# Substitutions in a minibinder against an NAD(P)-dependent oxidoreductase

A proline in a surface helix, contacted by three binder side chains at once, marks the site studied here. The target is an NAD(P)-dependent oxidoreductase from the PVC group of bacteria, and its designed partner is an 80-residue minibinder. All structures and binding effects are predicted by computation, with nothing measured experimentally.

Target sequence: MQPDNDPDIGVIGLGLMGTAITERLLEAGWRPHIWNRSSEKTGPLADRGAIPSSNPIADCRRVIISLYSSDVVDEVLQKFLVALKPGQILIDTTTGSPEFSERLAARLQQQGAALLDAPISGSSEQTRRGEACVIVGGDTDSFTQCRSLWPVLGASVFHVGGSGSAARMKLVTNLVLGLNRAALAEGLVYAASQGISPSAALEVLRGSPAYSRQMDTKGSKMLASDYTVQARLTQHLKDVRLILETAAQSGLSLTLTAAHQQLLERAEILGFGAADNSAVIEAVRAGLQSDVTSH

Starting binder sequence: MPRRKKVTVEILKNPGGDTLIIMLYVDNYIKNYEVEVSSTSSDEEIRRKAREIVDDFLREFDSDNLTVDDLVRRIRRALQ

Predicted complex (target, then binder):
């Protein structure tokens, strides 16, 4: 794998996913130039060969962005884009606004640079092992110029259209994924209310046409009330809000997604915002007979 | 009926030199395989790894141009 004889690559953002990406890059022989708002996260990666940078856009032709949201990407880039040069490619792995990706791509194009929106479908652990799926939006030339990067980021890569197309597809997949998880949570609580053990219910569900992969990844966590973080509940709520906002802009009302938003907000009020998103089952449990005013 | 897919093969060397990345392109999709092989790898080892890749890929896609023999030949050229 030959990164165009240029092994240098920027990484802006060292959350769970950004850290996994950086570790994967190091293992594959790249030289990541890393930046994070909270500088204490750079030290451990620097000890492993990453290069701390005050502005990765100044240092590298290709720069990966892994931040919380499009708003955070916009805020961070305000101070870094002064160093933007023709021929650069920014690869935004943030799950964010398709409209933001389109506007950023247009802005970069005016300066001879390109944006690839490249959200990763998979956990940070799967990315760390090279097992994730990458969904990419952007022009074909820029996609091809990053061909040596794609195997580092994932075992499977979909190039799905122009800038913003991958961000749209990621929201679609997150919509369905989140509803599958909420349906499982509600099903397990309902089973308990009917005298069926939740562990027995999970086993039957996994062997039935009702099956979804969320039963494999989140079912045992719900049964054990083990909310050790794989993906934060607050992070999924951010995506749900974005889905509802973008749907409303198209005149679309998403009834199930709106109800899911309410469950996630209740889970946050109960203190589970920083917990794994499987903790949505706690919002369902808290709703059991709590509204006695329905008499 | 699913249509048979034309597969494009590209092989890249890892910067470290002891790993090949085999990229299989179908339509708008790329499947990547990391393979530990070198110029000292036996023909039997190369063929075994190529068979694993072809068998794995064809579980998901129907193709008539991706064969073990073709992939072995491409791996051998990449190791030259």
């Amino acid at each position: 794998m030959q990164p165009d004889n240029d092994p240098d690559i920027g990484v802006i953002g060292l959350g769970l996913m950004g850290t996994a990406i950086t570790e994967r890059l190091l293992e594959a022989g790249w030289r990541p130039h890393i930046w994070n708002r909270s500088s204490e996260k750079t030290g451990p990666l620097a000890d492993r060969g990453a290069i701390p940078s005050s502005n990765p856009i100044a240092d590298c032709r290709r720069v990966i962005i892994s931040l919380y949201s499009s708003d955070v990407v916009d805020e961070v880039l305000q101070k870094f884009l002064v160093a933007l040069k023709p021929g650069q490619i920014l690869i935004d792995t943030t799950t964010g606004s398709p409209e933001f990706s389109e506007r950023l791509a247009a802005r970069l194009q005016q300066q001879g640079a390109a944006l690839l929106d490249a959200p990763i479908s998979g956990s940070s652990e799967q990315t760390r092992r090279g097992e994730a799926c990458v969904i990419v939006g952007g022009d074909t030339d820029s996609f091809t110029q990053c061909r040596s990067l794609w195997p580092v980021l994932g075992a499977s890569v979909f190039h799905v259209g122009g800038s913003g197309s991958a961000a749209r597809m990621k929201l679609v997949t997150n919509l369905v994924l989140g509803l599958n998880r909420a349906a499982l949570a509600e099903g397990l609580v309902y089973a308990a209310s009917q005298g069926i053990s939740p562990s027995a219910a999970l086993e039957v569900l996994r062997g039935s046409p009702a099956y979804s992969r969320q039963m494999d990844t989140k079912g045992s966590k719900m049964l054990a009330s083990d909310y050790t973080v794989q993906a934060r509940l607050t992070q999924h709520l951010k995506d749900v809000r974005l889905i509802l906002e973008t749907a409303a802009q198209s005149g679309l009302s998403l009834t199930l997604t709106a109800a899911h938003q309410q469950l996630l907000e209740r889970a946050e009020i109960l203190g589970f915002g920083a917990a794994d998103n499987s903790a949505v089952i706690e919002a369902v449990r808290a709703g059991l007979q709590s509204d006695v005013t329905s008499h | 009926m699913p249509r048979r897919k034309k597969v494009t093969v590209e092989i890249l060397k890892n910067p470290g030199g002891d790993t090949l990345i085999i990229m299989l392109y179908v339509d708008n999709y790329i499947k990547n395989y990391e393979v530990e092989v070198s110029s000292t790898s036996s023909d039997e080892e190369i063929r075994r790894k190529a068979r694993e890749i072809v068998d794995d890929f064809l579980r998901e896609f129907d193709s008539d141009n991706l064969t073990v023999d073709d992939l072995v030949r491409r791996i051998r050229r990449a190791l030259q």

In the starting model, the binder's third strand and the loop before it form backbone hydrogen bonds with target Ala155, Val157 and His159. Binder Ile21, Met23 and Asn32 gather around the target's proline, Pro151, and two binder glutamates pair with target arginines. Each mutant is made from the best design so far and compared with it.

## p.Asn32Ser/p.Glu34Gln

On the binder's third strand, Asn32 rests against target Pro151 and Ala155 and hydrogen-bonds to the backbone of Gly154 and Ala155, while Glu34 forms a salt bridge with target Arg24. Computed binding falls sharply when both are replaced. The mutant cannot be placed reliably on the target. Shortening one side chain and neutralizing the other could each contribute.

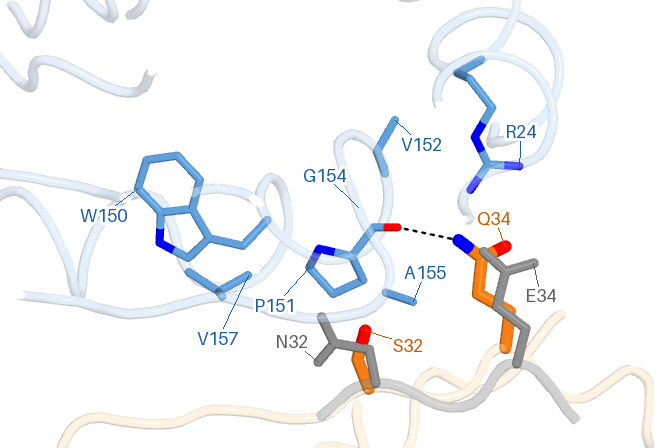
Close-up of p.Asn32Ser/p.Glu34Gln, with old side chains in gray, new ones in orange, and target residues including Arg24, Pro151 and Ala155 in blue. Each close-up shows one of several predicted models, with close polar atoms joined by dashes; the text counts only contacts that most of the models share.

## p.Tyr29Arg

Binder Tyr29, also on the third strand, lies against target Ser156 and Phe158 and hydrogen-bonds to the serine. With arginine here, computed binding goes down. No dependable binding arrangement emerges, perhaps because a flexible, charged chain replaces a flat ring poorly beside phenylalanine.

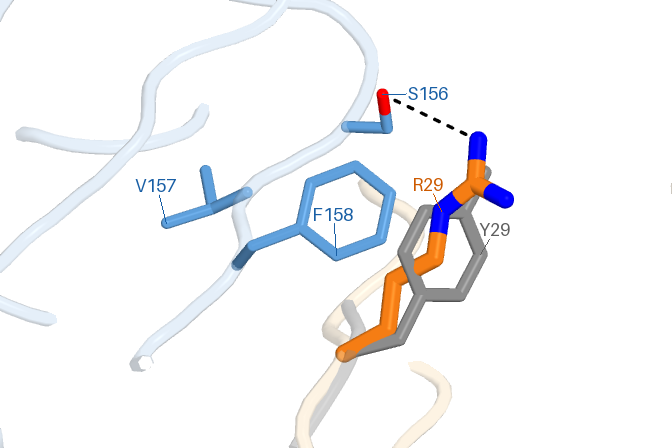
The p.Tyr29Arg substitution beside target Ser156, Val157 and Phe158.

## p.Glu34Gln

This mutant changes only binder Glu34, the partner of target Arg24. Computed binding declines, and the binder's placement is uncertain. Glutamine keeps the size of glutamate without its charge, so the salt bridge probably matters. The steeper drop in the earlier double mutant suggests that p.Asn32Ser adds a cost there.

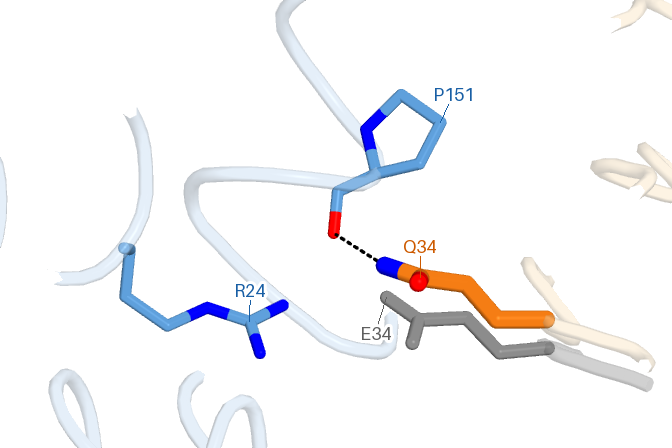
The p.Glu34Gln substitution with target Arg24 and Pro151.

## p.Ile21Val

From the binder's second strand, Ile21 touches target Pro151. Valine raises computed binding, and the substitution is carried forward. The new residue touches the same proline, so the contacts do not explain the gain. A smaller side chain that is still β-branched may fit more comfortably while continuing to suit a strand.

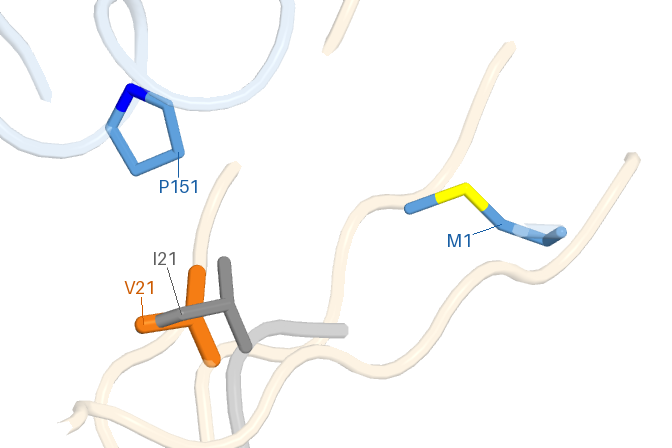
The p.Ile21Val substitution with target Met1 and Pro151.

## p.Glu10Leu/p.Glu34Asp

Binder Glu10, on the first strand, pairs with target Arg147, as binder Glu34 does with target Arg24. The two substitutions bring a large fall in computed binding and leave no trustworthy model of the complex. Leucine cannot form a salt bridge, and aspartate may be too short to preserve one, but their effects cannot be separated.

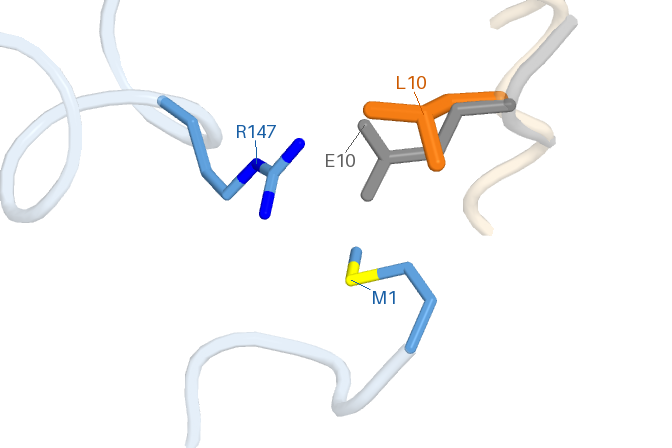
The p.Glu10Leu substitution, with the mutant superimposed on the earlier design's pose, near target Met1 and Arg147.

## p.Asp62Pro

Asp62 lies in a binder loop and makes no lasting contact with the target. Computed binding is essentially unchanged, and aspartate is retained. Proline makes no persistent contact either, and the loop appears to tolerate its restricted backbone.

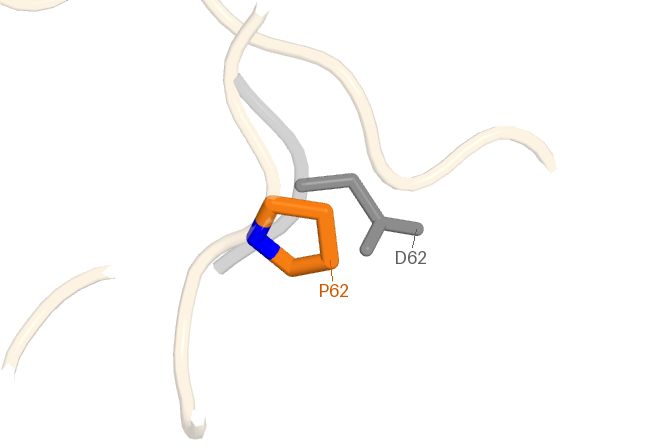
The p.Asp62Pro substitution, with no target residue near enough to be drawn.

## p.Tyr29His

Histidine now replaces binder Tyr29, the ring that contacts target Ser156 and Phe158. Computed binding holds about level, so tyrosine stays. Histidine keeps the hydrogen bond to the serine and the packing against the phenylalanine, though it no longer packs against the serine. Elsewhere, binder Pro15 gains contact with target Trp30, and binder Met23 with target Arg147. Taken with the arginine mutant, this suggests that position 29 suits an aromatic ring able to hydrogen-bond.

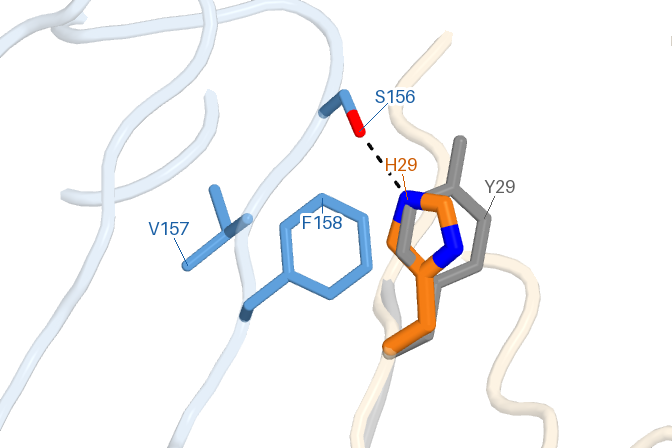
The p.Tyr29His substitution beside target Ser156, Val157 and Phe158.

## p.Leu12Trp/p.Pro15Leu

Binder Leu12, on the first strand, touches target Ser148, and Pro15, in the following binder loop, touches target Ala28. Computed binding goes up, making this mutant the best design so far. Binder Trp12 keeps the serine contact and reaches target Pro3. Binder Leu15 settles against target Asn5, Pro7, Gly29 and Trp30, and both it and binder Gly16 form backbone hydrogen bonds with target Ala28. Removing proline frees a backbone NH and may let the loop fit more closely, although either substitution could account for the gain.

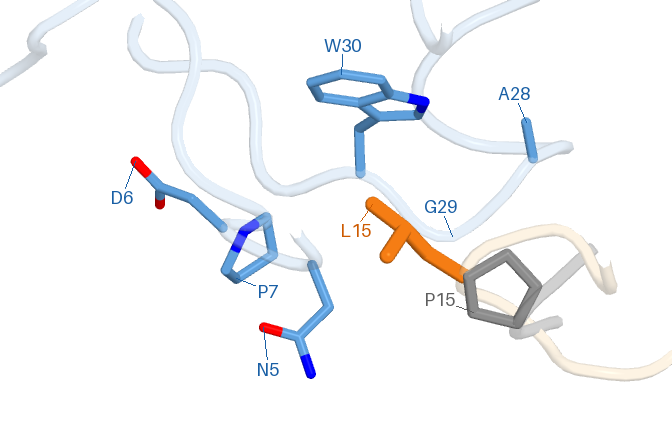
The p.Pro15Leu substitution among target Asn5, Pro7, Ala28, Gly29 and Trp30.

## p.Asn28Ser/p.Lys31Thr

Binder Asn28, in the loop before the third strand, hydrogen-bonds to the backbone of target His159 through both main chain and side chain. Binder Lys31 only grazes target Ala155 and Ser156. Replacing the pair sends computed binding far down, with no well-defined complex. Serine may be unable to reproduce the amide's hydrogen bond, but an effect of threonine cannot be excluded.

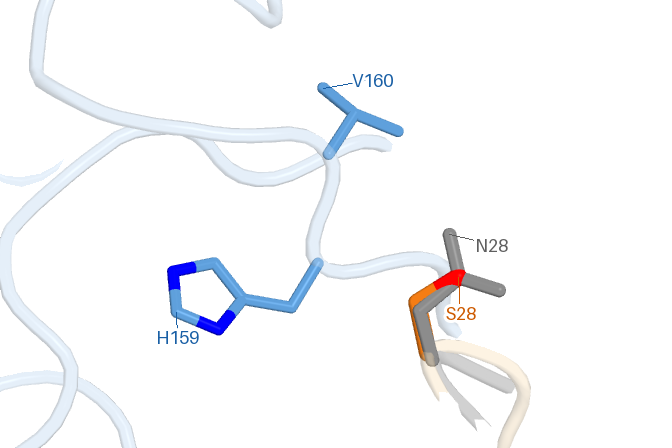
The p.Asn28Ser substitution beside target His159 and Val160.

## p.Glu34Pro

Here proline replaces binder Glu34, which still pairs with target Arg24. The loss in computed binding is large. Proline has no sustained contact with the target. It lacks both the charge and a backbone NH and may distort the strand, which would explain why it appears more costly than glutamine.

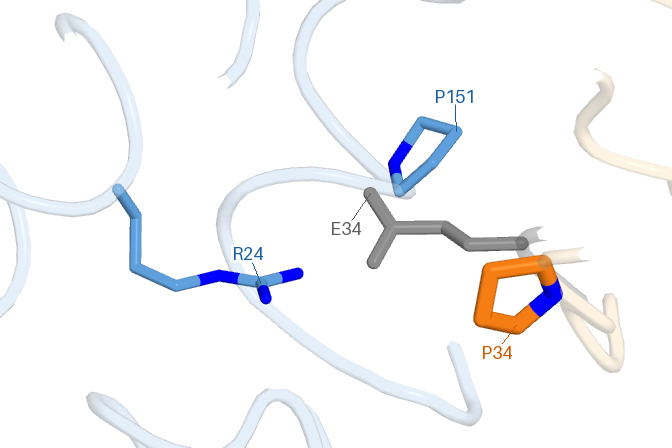
The p.Glu34Pro substitution with target Arg24 and Pro151.

## p.Trp12Tyr/p.Leu15Met

Binder Trp12 contacts target Pro3 and Ser148, while binder Leu15 occupies the patch around target Pro7 and Trp30. Little changes in computed binding, and neither substitution is kept. Tyrosine retains only the contact with target Pro3, whereas methionine preserves those of leucine and adds target Asp6. Both positions seem to accept chemically similar residues, unless opposing effects cancel.

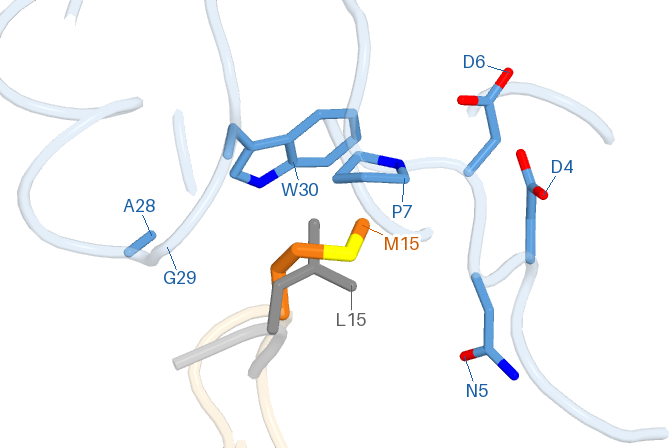
The p.Leu15Met substitution among target Asn5, Asp6, Pro7 and Trp30.

## p.Met23Leu/p.Tyr25Gln

On the binder's second strand, Met23 leans on target Pro151, and Tyr25 lightly brushes target Arg147. This mutant has lower computed binding. Neither new side chain stays in contact with the target, although binder Lys31 now packs against target Ala155. Branched leucine may lack methionine's reach toward the proline, and losing the tyrosine ring may also contribute.

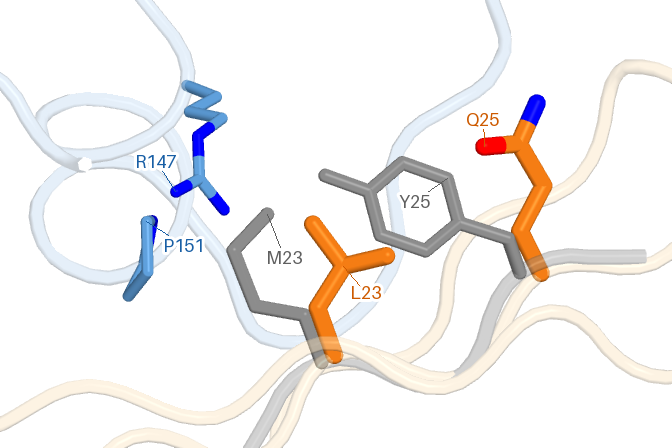
The p.Met23Leu/p.Tyr25Gln substitutions with target Arg147 and Pro151.

## p.Val21Leu/p.Asn32Ser

Binder Val21 and Asn32 both touch target Pro151, and the asparagine also engages target Gly154 and Ala155. Computed binding drops steeply. Both new residues still touch the proline, and serine keeps the backbone bond to target Ala155, but it loses the packing there and the hydrogen bond to target Gly154. Binder Leu15 also parts from target Asn5 and Pro7. Both mutants containing serine at position 32 fare badly, which points to a role for the amide, though leucine at position 21 could also shift the fit.

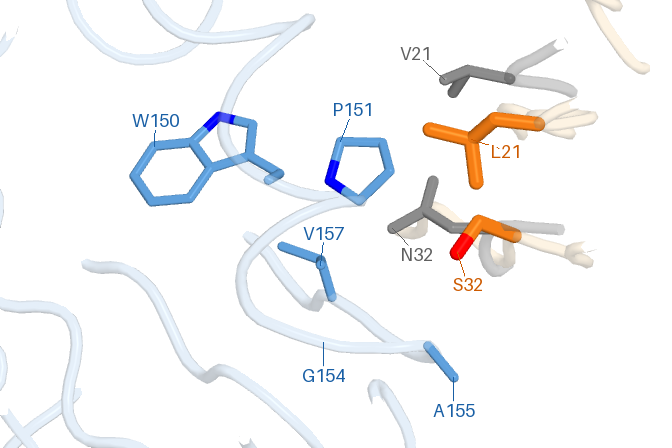
The p.Val21Leu/p.Asn32Ser substitutions near target Pro151, Gly154 and Ala155.

## p.Ile11Val/p.Gly16Asn

Binder Ile11, on the first strand, has no regular contact with the target, while Gly16, in the binder loop, bonds through its backbone to target Ala28. Computed binding rises, and both substitutions are kept. Binder Asn16 preserves that bond and adds one to the backbone of target Glu27, while binder Val11 remains without a lasting contact. The added bond is a plausible cause, but an indirect effect of valine remains possible.

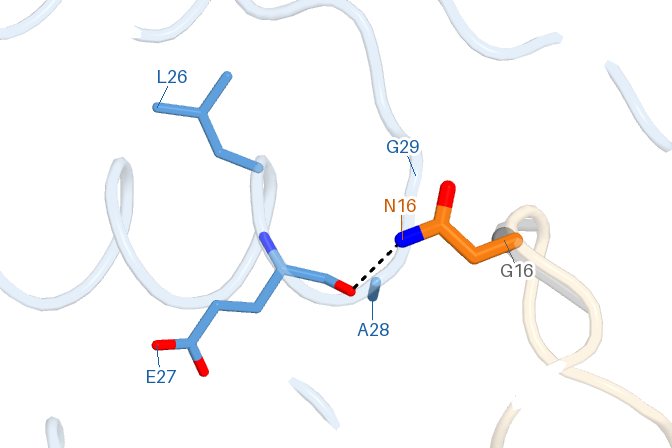
The p.Gly16Asn substitution beside target Leu26, Glu27, Ala28 and Gly29.

## p.Ile11Val/p.Leu12Trp/p.Pro15Leu/p.Gly16Asn/p.Ile21Val

These five accumulated substitutions define the best design overall. Its computed binding is far above that of the start, and its interface is predicted with confidence.

Final binder sequence: MPRRKKVTVEVWKNLNGDTLVIMLYVDNYIKNYEVEVSSTSSDEEIRRKAREIVDDFLREFDSDNLTVDDLVRRIRRALQ

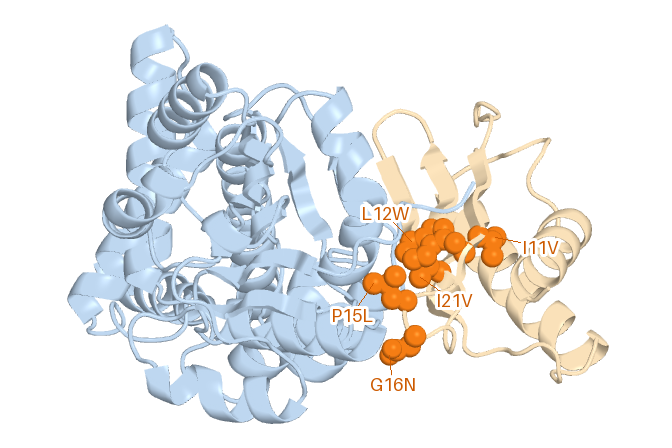
The whole final complex, with the target in pale blue, the binder in pale orange, and side chains that differ from the start as orange spheres.

The predictions favor a binder that pairs its backbone with target Ala155, Val157 and His159, while binder Ile30 rests against target Phe143. Along this stretch of the binder, they favor tyrosine or histidine at 29 and, on the evidence of double mutants, asparagines at 28 and 32. Around target Pro151, the preferred binder residues are a compact valine at 21 and probably methionine at 23. Glutamate is favored at 34, opposite target Arg24, and less certainly at 10, opposite target Arg147.

The favored design extends this interface toward the target's N-terminus and Trp30, with an aromatic residue at binder position 12, leucine or methionine at 15, and asparagine at 16. The predictions argue against neutralizing position 34 or placing proline there, against arginine at 29, and, more tentatively, against shortening the asparagines at 28 and 32 to serine.